The target is Varpa_2087, a bacterial protein of the UPF0310 family; the chain used here may be a single domain of it. The site is a patch of loops and strands, largely nonpolar, with an acidic side chain and exposed backbone available for polar interactions. All structures and binding outcomes here are computed predictions, and none is measured in an assay.

Target sequence: MAQRNWIAVASAEHARRGRDHRPLGFMQVGHGKLGPLKRIAAGDRVAYYSPATVFGGTDKLQSFVSIGIVLPGEPYEFDMGGGFIPWRRDVSYAASHEAPIAPLIEHLAFIETPKQWGYKFRFGMFDVTDADMALIARTMKADLKMLAL

The starting design, a 75-residue minibinder: MLSALQQAFRELVAVRDDFTVADAFAIWQYLQALQRGDPAEYERAFDARMEERFGGELSEEFEETLERVKRRLSR

Modelled complex:
Amino acid sequence: MAQRNWIAVASAEHARRGRDHRPLGFMQVGHGKLGPLKRIAAGDRVAYYSPATVFGGTDKLQSFVSIGIVLPGEPYEFDMGGGFIPWRRDVSYAASHEAPIAPLIEHLAFIETPKQWGYKFRFGMFDVTDADMALIARTMKADLKMLAL
Amino acid sequence: MLSALQQAFRELVAVRDDFTVADAFAIWQYLQALQRGDPAEYERAFDARMEERFGGELSEEFEETLERVKRRLSR
């Protein structure tokens, strides 16, 4: 059973909300879209990259914020109020530390052009190799055994 | 909208904070088998795993939740 690896992009506020949610973590992609979530198989790994602390913010957080395993179940709608009903998947997030991307830029295979490294993250969600995910996990000091890395 | 299967899964996984991802997948497979009406093989595997992981010491809340879920999915 081959696990795939996904990088998802969100503000840290949003990624942390999913990471810290109890009793289970969750993920949302592209402001609550269904399509990206359907591409993810149960057991796949996900890591969140956050360019800024809040959506539209001006700080340069530029860090990986969470990392985990997507749990079984289809995407489901969740009513957050105010007419916002995003799609979610349940996630088991590993204990980790947030880590800046800067030291990793020249080592991540998915970054083909280091001087334009930020461009890749405009896609919102994309897959990466096991090697890239393991490097991210190690840098975040995440439990590699939990992640099957 | 959560299906009955996914709702049952989330209820069980939430009862303990020490379920691993592998435990969660075992729960999922057993619940799927209950819903299909052919639980026997997965029930044995599930029971064996719970015994190995917890020594048969599951909380009263988990056992009550499991019984409720089994009735809901077996119908």
């Amino acid at each position: 059973m081959a696990q795939r690896n996904w990088i998802a992009v969100a503000s840290a506020e949003h990624a942390r909300r999913g990471r810290d949610h109890r009793p289970l973590g969750f993920m949302q992609v592209g402001h609550g879209k269904l399509g990206p979530l359907k591409r993810i198989a149960a057991g796949d790994r996900v890591a969140y990259y956050s360019p800024a602390t809040v959506f539209g913010g001006t700080d340069k957080l530029q860090s990986f914020v969470s990392i985990g395993i997507v749990l079984p179940g289809e995407p489901y709608e969740f009513d957050m109020g105010g007419g916002f009903i995003p799609w979610r998947r349940d996630v088991s997030y590993a204990a980790s530390h947030e880590a800046p991307i800067a030291p990793l830029i020249e080592h991540l295979a998915f970054i083909e052009t280091p001087k334009q490294w930020g461009y890749k993250f405009r896609f919102g969600m994309f897959d990466v190799t096991d090697a890239d995910m393991a490097l991210i996990a190690r840098t975040m000091k995440a439990d590699l055994k939990m992640l099957a890395l | 909208m959560l299906s009955a299967l996914q709702q049952a899964f989330r209820e069980l996984v939430a009862v303990r904070d020490d379920f691993t991802v592998a435990d969660a997948f075992a729960i999922w497979q057993y619940l799927q088998a209950l819903q299909r009406g052919d639980p026997a093989e997965y029930e044995r595997a599930f029971d064996a795993r719970m015994e190995e992981r917890f020594g048969g010491e599951l909380s009263e809340e988990f056992e009550e939740t499991l019984e409720r879920v089994k009735r809901r999915l077996s119908r």

From an opening loop, the binder's L2 rests on the target's Y76. On its first helix, Q6 lies against the target's G73 and hydrogen-bonds to the backbone of E74, R10 forms a salt bridge with D90, V13 meets L24, and A14 meets P23. On its second helix, V21 contacts the target's I69, F25 covers A42, G43 and P72, and W28 lies over P72 and G73. Each candidate mutates the current lead, initially this design, and is compared with it. Mutated positions always belong to the binder.

## Candidate 1

Our model suggests that R to N at position 10, A to L at 14 and A to P at 24 greatly hinder recognition. No reliable binding mode emerges. Asparagine lacks the charge and reach that let arginine pair with the target's D90, leucine may crowd its P23, and proline may disrupt the binder's second helix. Any of these could be responsible, and none is kept.

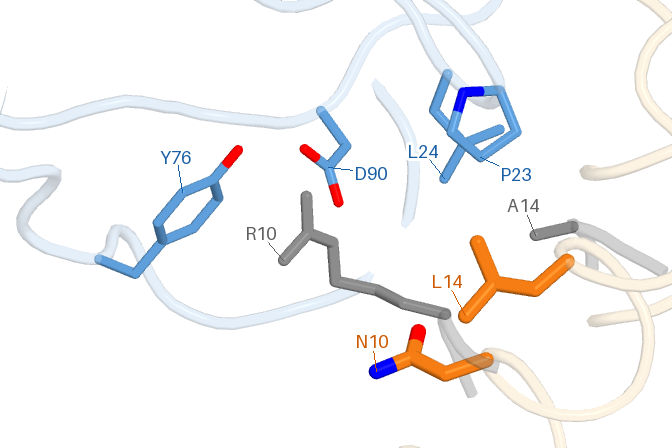
R to N at 10 and A to L at 14 near the target's P23, L24 and D90, with old side chains gray, new ones orange and target residues blue. These views use one predicted model apiece and draw its polar contacts as dashes; only those that persist from model to model count as bonds in the text.

## Candidate 2

M to Y at position 1 and V to M at 21 likely make the binder looser, and both are dropped. The binder's M1 only grazes the target's E77, whereas V21 sits against I69. Methionine's long, flexible chain may fit there less well than compact valine, but the placement is too uncertain to confirm this.

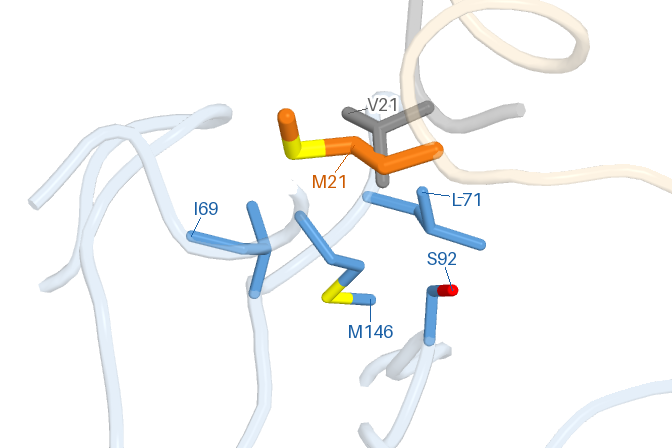
V to M at 21 beside the target's I69, L71, S92 and M146.

## Candidate 3

The binder is changed by L to F at position 2, V to P at 21 and G to R at 37. Enhanced binding is predicted, and this becomes the current lead.

The binder's F2 keeps the contact with the target's Y76, now ring against ring. P21 retains I69 and adds the target's S92 and on a helix beyond it M146. Proline is well tolerated at the start of a helix, where it sits here, and offers a rigid nonpolar surface. The binder's F9 also gains the target's L71, while R37 makes no lasting contact. Positions 2 and 21 are plausible sources of the gain, though neither is isolated.

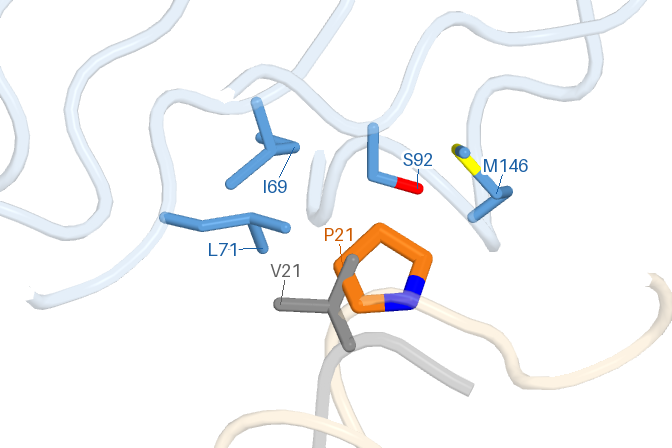
V to P at 21 beside the target's I69, L71, S92 and M146.

## Candidate 4

The predicted effect of V to W at position 13 and F to W at 25 is strongly detrimental, so the current lead stands. The model cannot place this binder with confidence. Both mutations enlarge side chains already touching the target, at L24 and around A42, G43 and P72 respectively, so crowding is a reasonable inference.

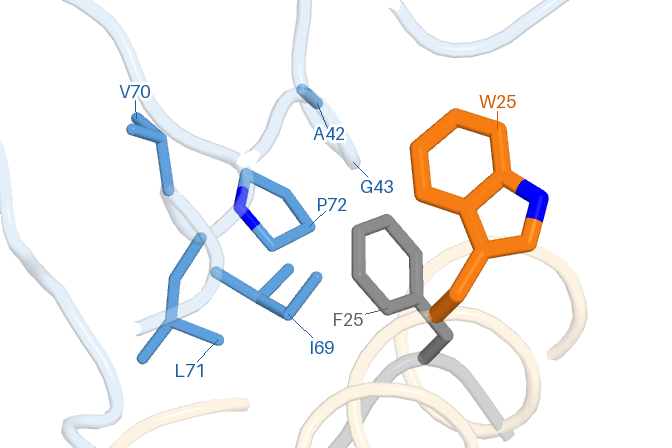
F to W at 25 beside the target's A42, G43 and P72.

## Candidate 5

In the model, F to L at position 2, A to V at 24 and F to A at 25 sharply hinder recognition and are discarded. The binder's L2 still meets the target's Y76, and V24 gains a hold on L71 and P72, but A25 loses all the phenylalanine's steady contacts. The binder shifts: its P21 trades the target's M146 for Q3 and A148, and its T20 takes over M146. These new contacts apparently cannot make up for the lost rings.

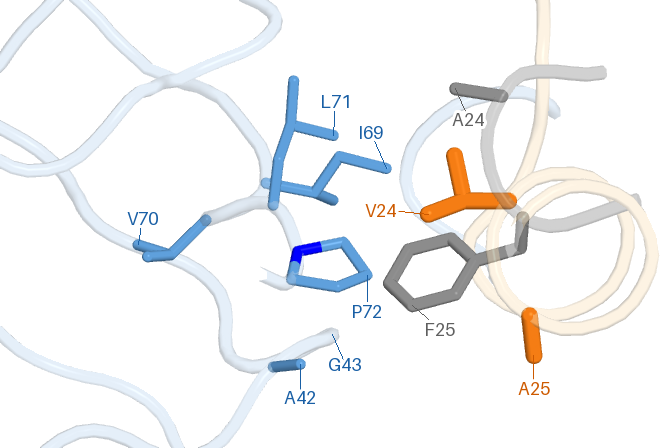
F to A at 25 and A to V at 24 near the target's A42, G43, L71 and P72.

## Candidate 6

F to P at position 2, Q to E at 6 and E to R at 57 likely give a much looser binder and are not retained. No dependable complex is found. Proline removes the aromatic partner of the target's Y76, and charged glutamate, unlike glutamine, cannot donate a hydrogen bond to the backbone at E74. Position 57 has no stable target contact to lose.

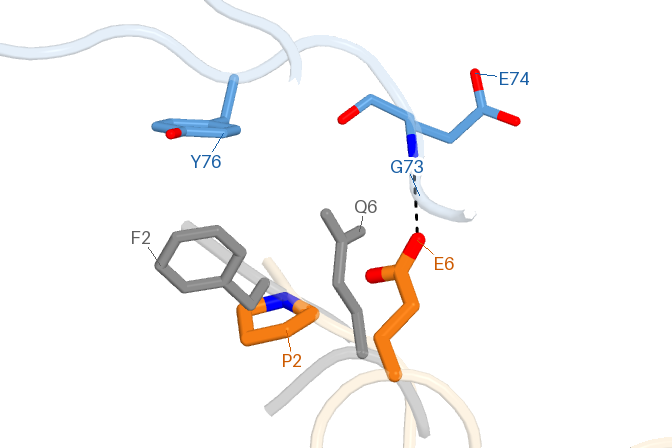
Q to E at 6 and F to P at 2 near the target's G73, E74 and Y76.

## Candidate 7

With F to Y at position 19 and F to D at 25, severe impairment is predicted, and the current lead is unchanged. The binding mode becomes uncertain. Since the binder's F19 has no persistent target contact, suspicion falls on aspartate, whose charge would be costly to bury against the target's A42, G43 and P72.

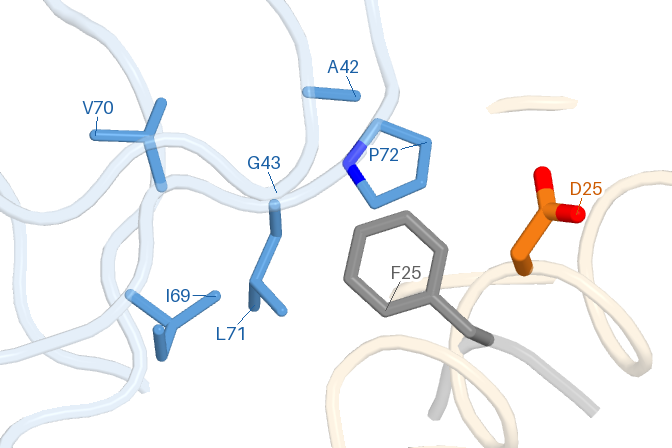
F to D at 25 beside the target's A42, G43 and P72.

## Candidate 8

The computed effect of F to L at position 19 and F to Q at 25 is detrimental, and neither is kept. The binder's L19 brushes the target's S92, while Q25 keeps only a glancing contact with P72. A neutral amide may be less disruptive here than a charge, but it does not reproduce the ring's broad nonpolar face.

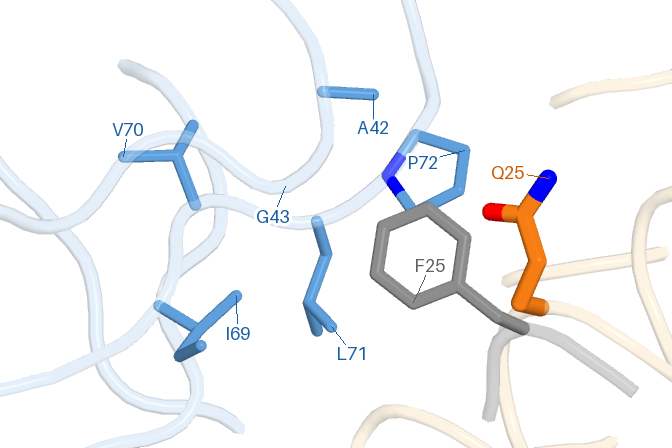
F to Q at 25 beside the target's A42, G43 and P72.

## Candidate 9

Our model suggests that Q to Y at position 6 and F to Y at 9 greatly weaken recognition, so both are dropped. No convincing placement remains. The first replaces the amide bonded to the target's E74 backbone with a bulky ring. The second adds a hydroxyl, perhaps with no bonding partner, to a ring lying against the target's nonpolar L71 and P72.

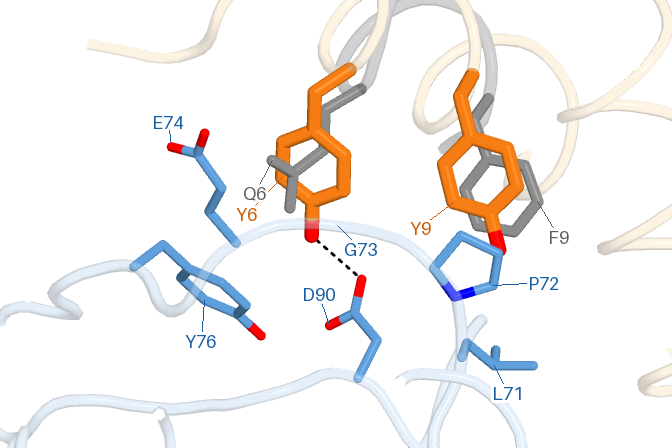
Q to Y at 6 and F to Y at 9 near the target's L71, P72, G73 and E74.

## Candidate 10

Q to M at position 6 and V to F at 13 likely loosen binding considerably and are set aside. The complex is again poorly defined. Methionine approximates glutamine's length but cannot replace its hydrogen bond to the target's E74, and phenylalanine may be too large beside the target's L24.

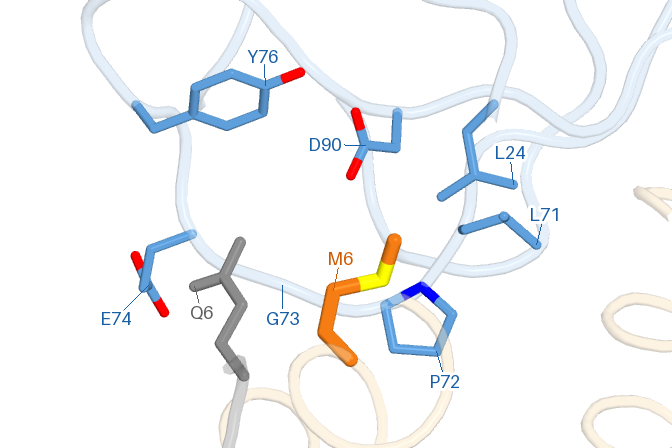
Q to M at 6 near the target's G73, E74 and Y76.

## Candidate 11

The binder receives F to L at position 2, V to A at 13 and E to R at 57. A large impairment follows in the prediction, and the current lead stays.

The smaller side chains still reach the target's Y76 and L24, and the binder's R57 forms no steady contact. Its F9 moves from the target's P72 toward L24. Thinner nonpolar packing may contribute, but such modest contact changes do not fully explain the loss.

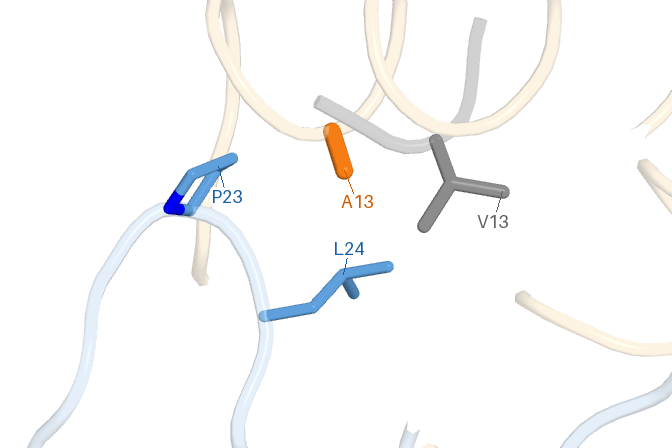
V to A at 13 beside the target's P23 and L24.

## Candidate 12

The modelled effect of Q to N at position 6, R to D at 10 and A to L at 14 is highly unfavorable, and all are discarded. The model finds no trustworthy arrangement. Asparagine keeps the amide but may fall short of the target's E74 backbone. Aspartate would repel the target's D90, and leucine adds bulk at P23.

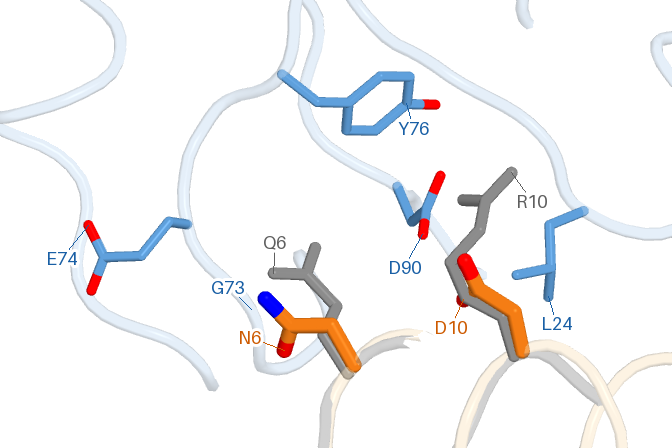
Q to N at 6 and R to D at 10, overlaid on the earlier design's pose, near the target's G73, E74 and D90.

## Candidate 13

Our model suggests that M to P at position 1, A to K at 24 and Q to R at 29 enhance recognition, making this the current lead.

Where alanine only skims the target's L71, the binder's K24 lies against L71 and S92 and hydrogen-bonds to S92. Lysine suits such a mixed surface, having a hydrocarbon stem and a polar tip. The binder's T20 also gains the target's M146, and F25 gains L71. Positions 1 and 29 make no lasting contact, so lysine is the likeliest contributor, although it is not tested alone.

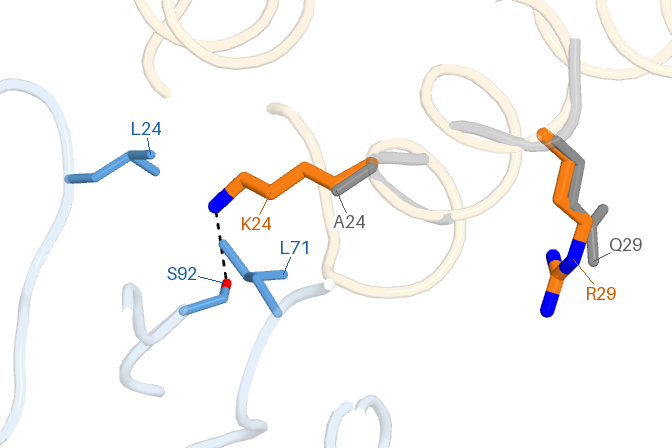
A to K at 24 and Q to R at 29, with the target's L24, L71 and S92.

## Candidate 14

Q to K at position 6, R to Q at 10 and W to L at 28 likely make the binder far looser, and none is carried forward. Its placement becomes unreliable. Together they replace the amide at the target's E74, remove the charge paired with D90 and shrink the surface covering P72; their separate costs are unknown.

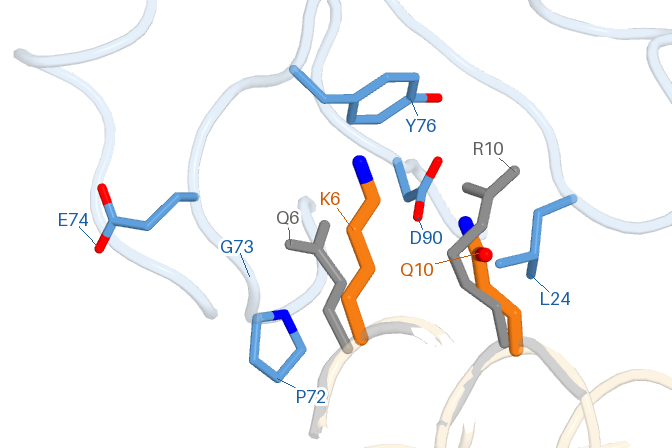
Q to K at 6 and R to Q at 10, overlaid on the earlier design's pose, near the target's G73, E74 and D90.

## Candidate 15

The binder is changed by Q to E at position 32 and E to K at 43. Binding is predicted to improve, and this becomes the current lead. These positions, on the binder's second and third helices, have no stable target contact before or after. Altered charge interactions within the binder might help, but the contacts do not explain the gain.

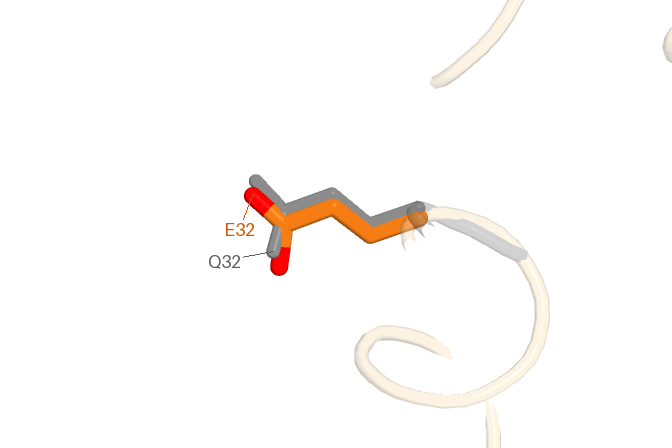
Q to E at 32, with no target residue close enough to be drawn.

## Candidate 16

The predicted effect of F to L at position 9, V to E at 13 and F to V at 25 is severely detrimental, so the current lead is retained. No clear binding mode survives. Two rings that meet the target's L71 give way to smaller side chains, and a charge arrives beside its nonpolar L24, all plausibly harming the packing.

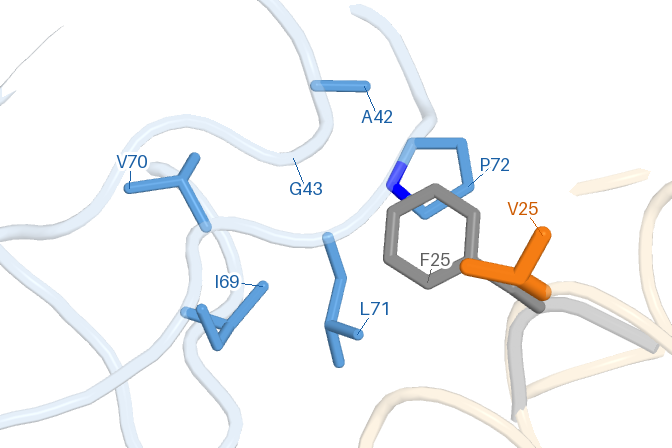
F to V at 25, overlaid on the earlier design's pose, beside the target's A42, G43, L71 and P72.

## Candidate 17

The model suggests that F to L at position 2, K to R at 24 and F to Y at 25 strongly hinder recognition, and they are dropped. Conservative as they look, they leave the complex uncertain. Leucine offers the target's Y76 no ring, arginine's broad tip may fit poorly at S92, and tyrosine's hydroxyl may find no room near A42 and G43.

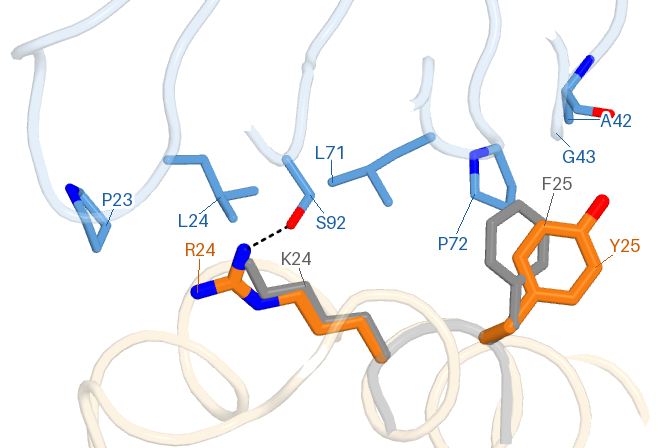
F to Y at 25 and K to R at 24 near the target's A42, G43, L71, P72 and S92.

## Candidate 18

F to M at position 2 and W to Y at 28 likely produce a much looser binder and are not kept. The binder's M2 still meets the target's Y76, and Y28 still covers P72 and G73. Its F9 even gains the target's L24, and R29 gains P72. Reduced aromatic surface may matter, but the contacts alone do not account for the decline.

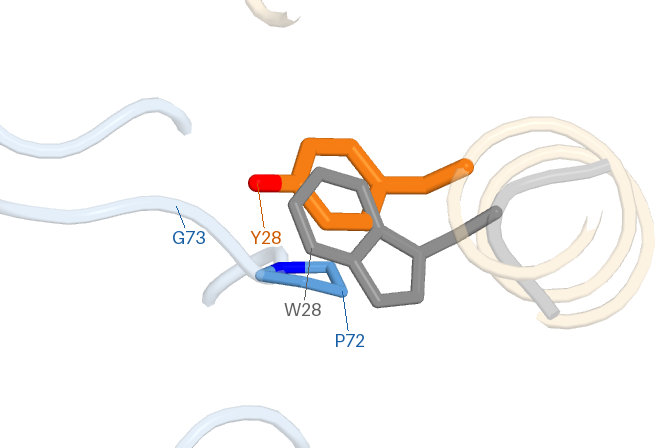
W to Y at 28 beside the target's P72 and G73.

## What the target favors

The best design is candidate 15, which also carries the mutations of candidates 3 and 13. It is predicted to bind far better than the starting design, with a confidently modelled interface.

Final sequence: PFSALQQAFRELVAVRDDFTPADKFAIWRYLEALQRRDPAEYKRAFDARMEERFGGELSEEFEETLERVKRRLSR

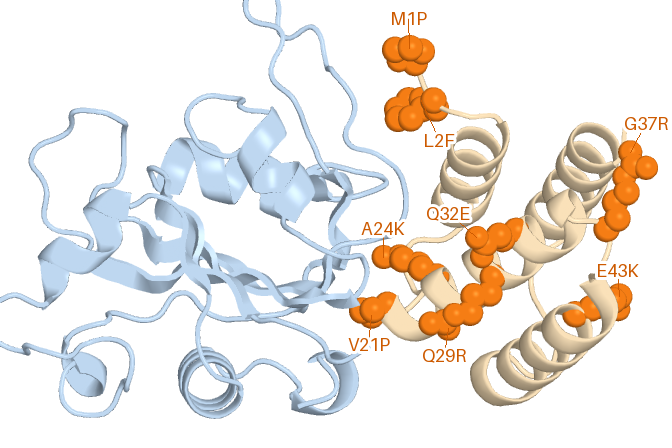
The whole final complex, with the target pale blue, the binder pale orange and side chains that differ from the start as orange spheres.

Because every candidate combines mutations, preferences at single positions remain inferences. The predictions favor aromatic cover for the target's L71–G73 stretch and neighboring A42 and G43, supplied by the binder's F9, F25 and W28. Position 25 is the most thoroughly sampled, and every replacement, whether larger, smaller or polar, accompanies a predicted loss. Phenylalanine is also favored at position 2, against the target's Y76.

Compact nonpolar side chains suit the surrounding positions: the binder's V13 on the target's L24, A14 on P23, and P21 on I69 and S92, with the binder's T20 meeting M146. The favored polar links join the binder's Q6 to the backbone of the target's E74, R10 to D90, and K24 to S92.

The predictions argue against shrinking the aromatic residues, adding bulk at 13 or 14, placing an acid at 13 or 25, and giving up the amide at 6 or the positive charge at 10. Even chemically similar replacements appear in candidates with large predicted losses, suggesting that this site asks for a particular length and shape as well as the appropriate chemistry.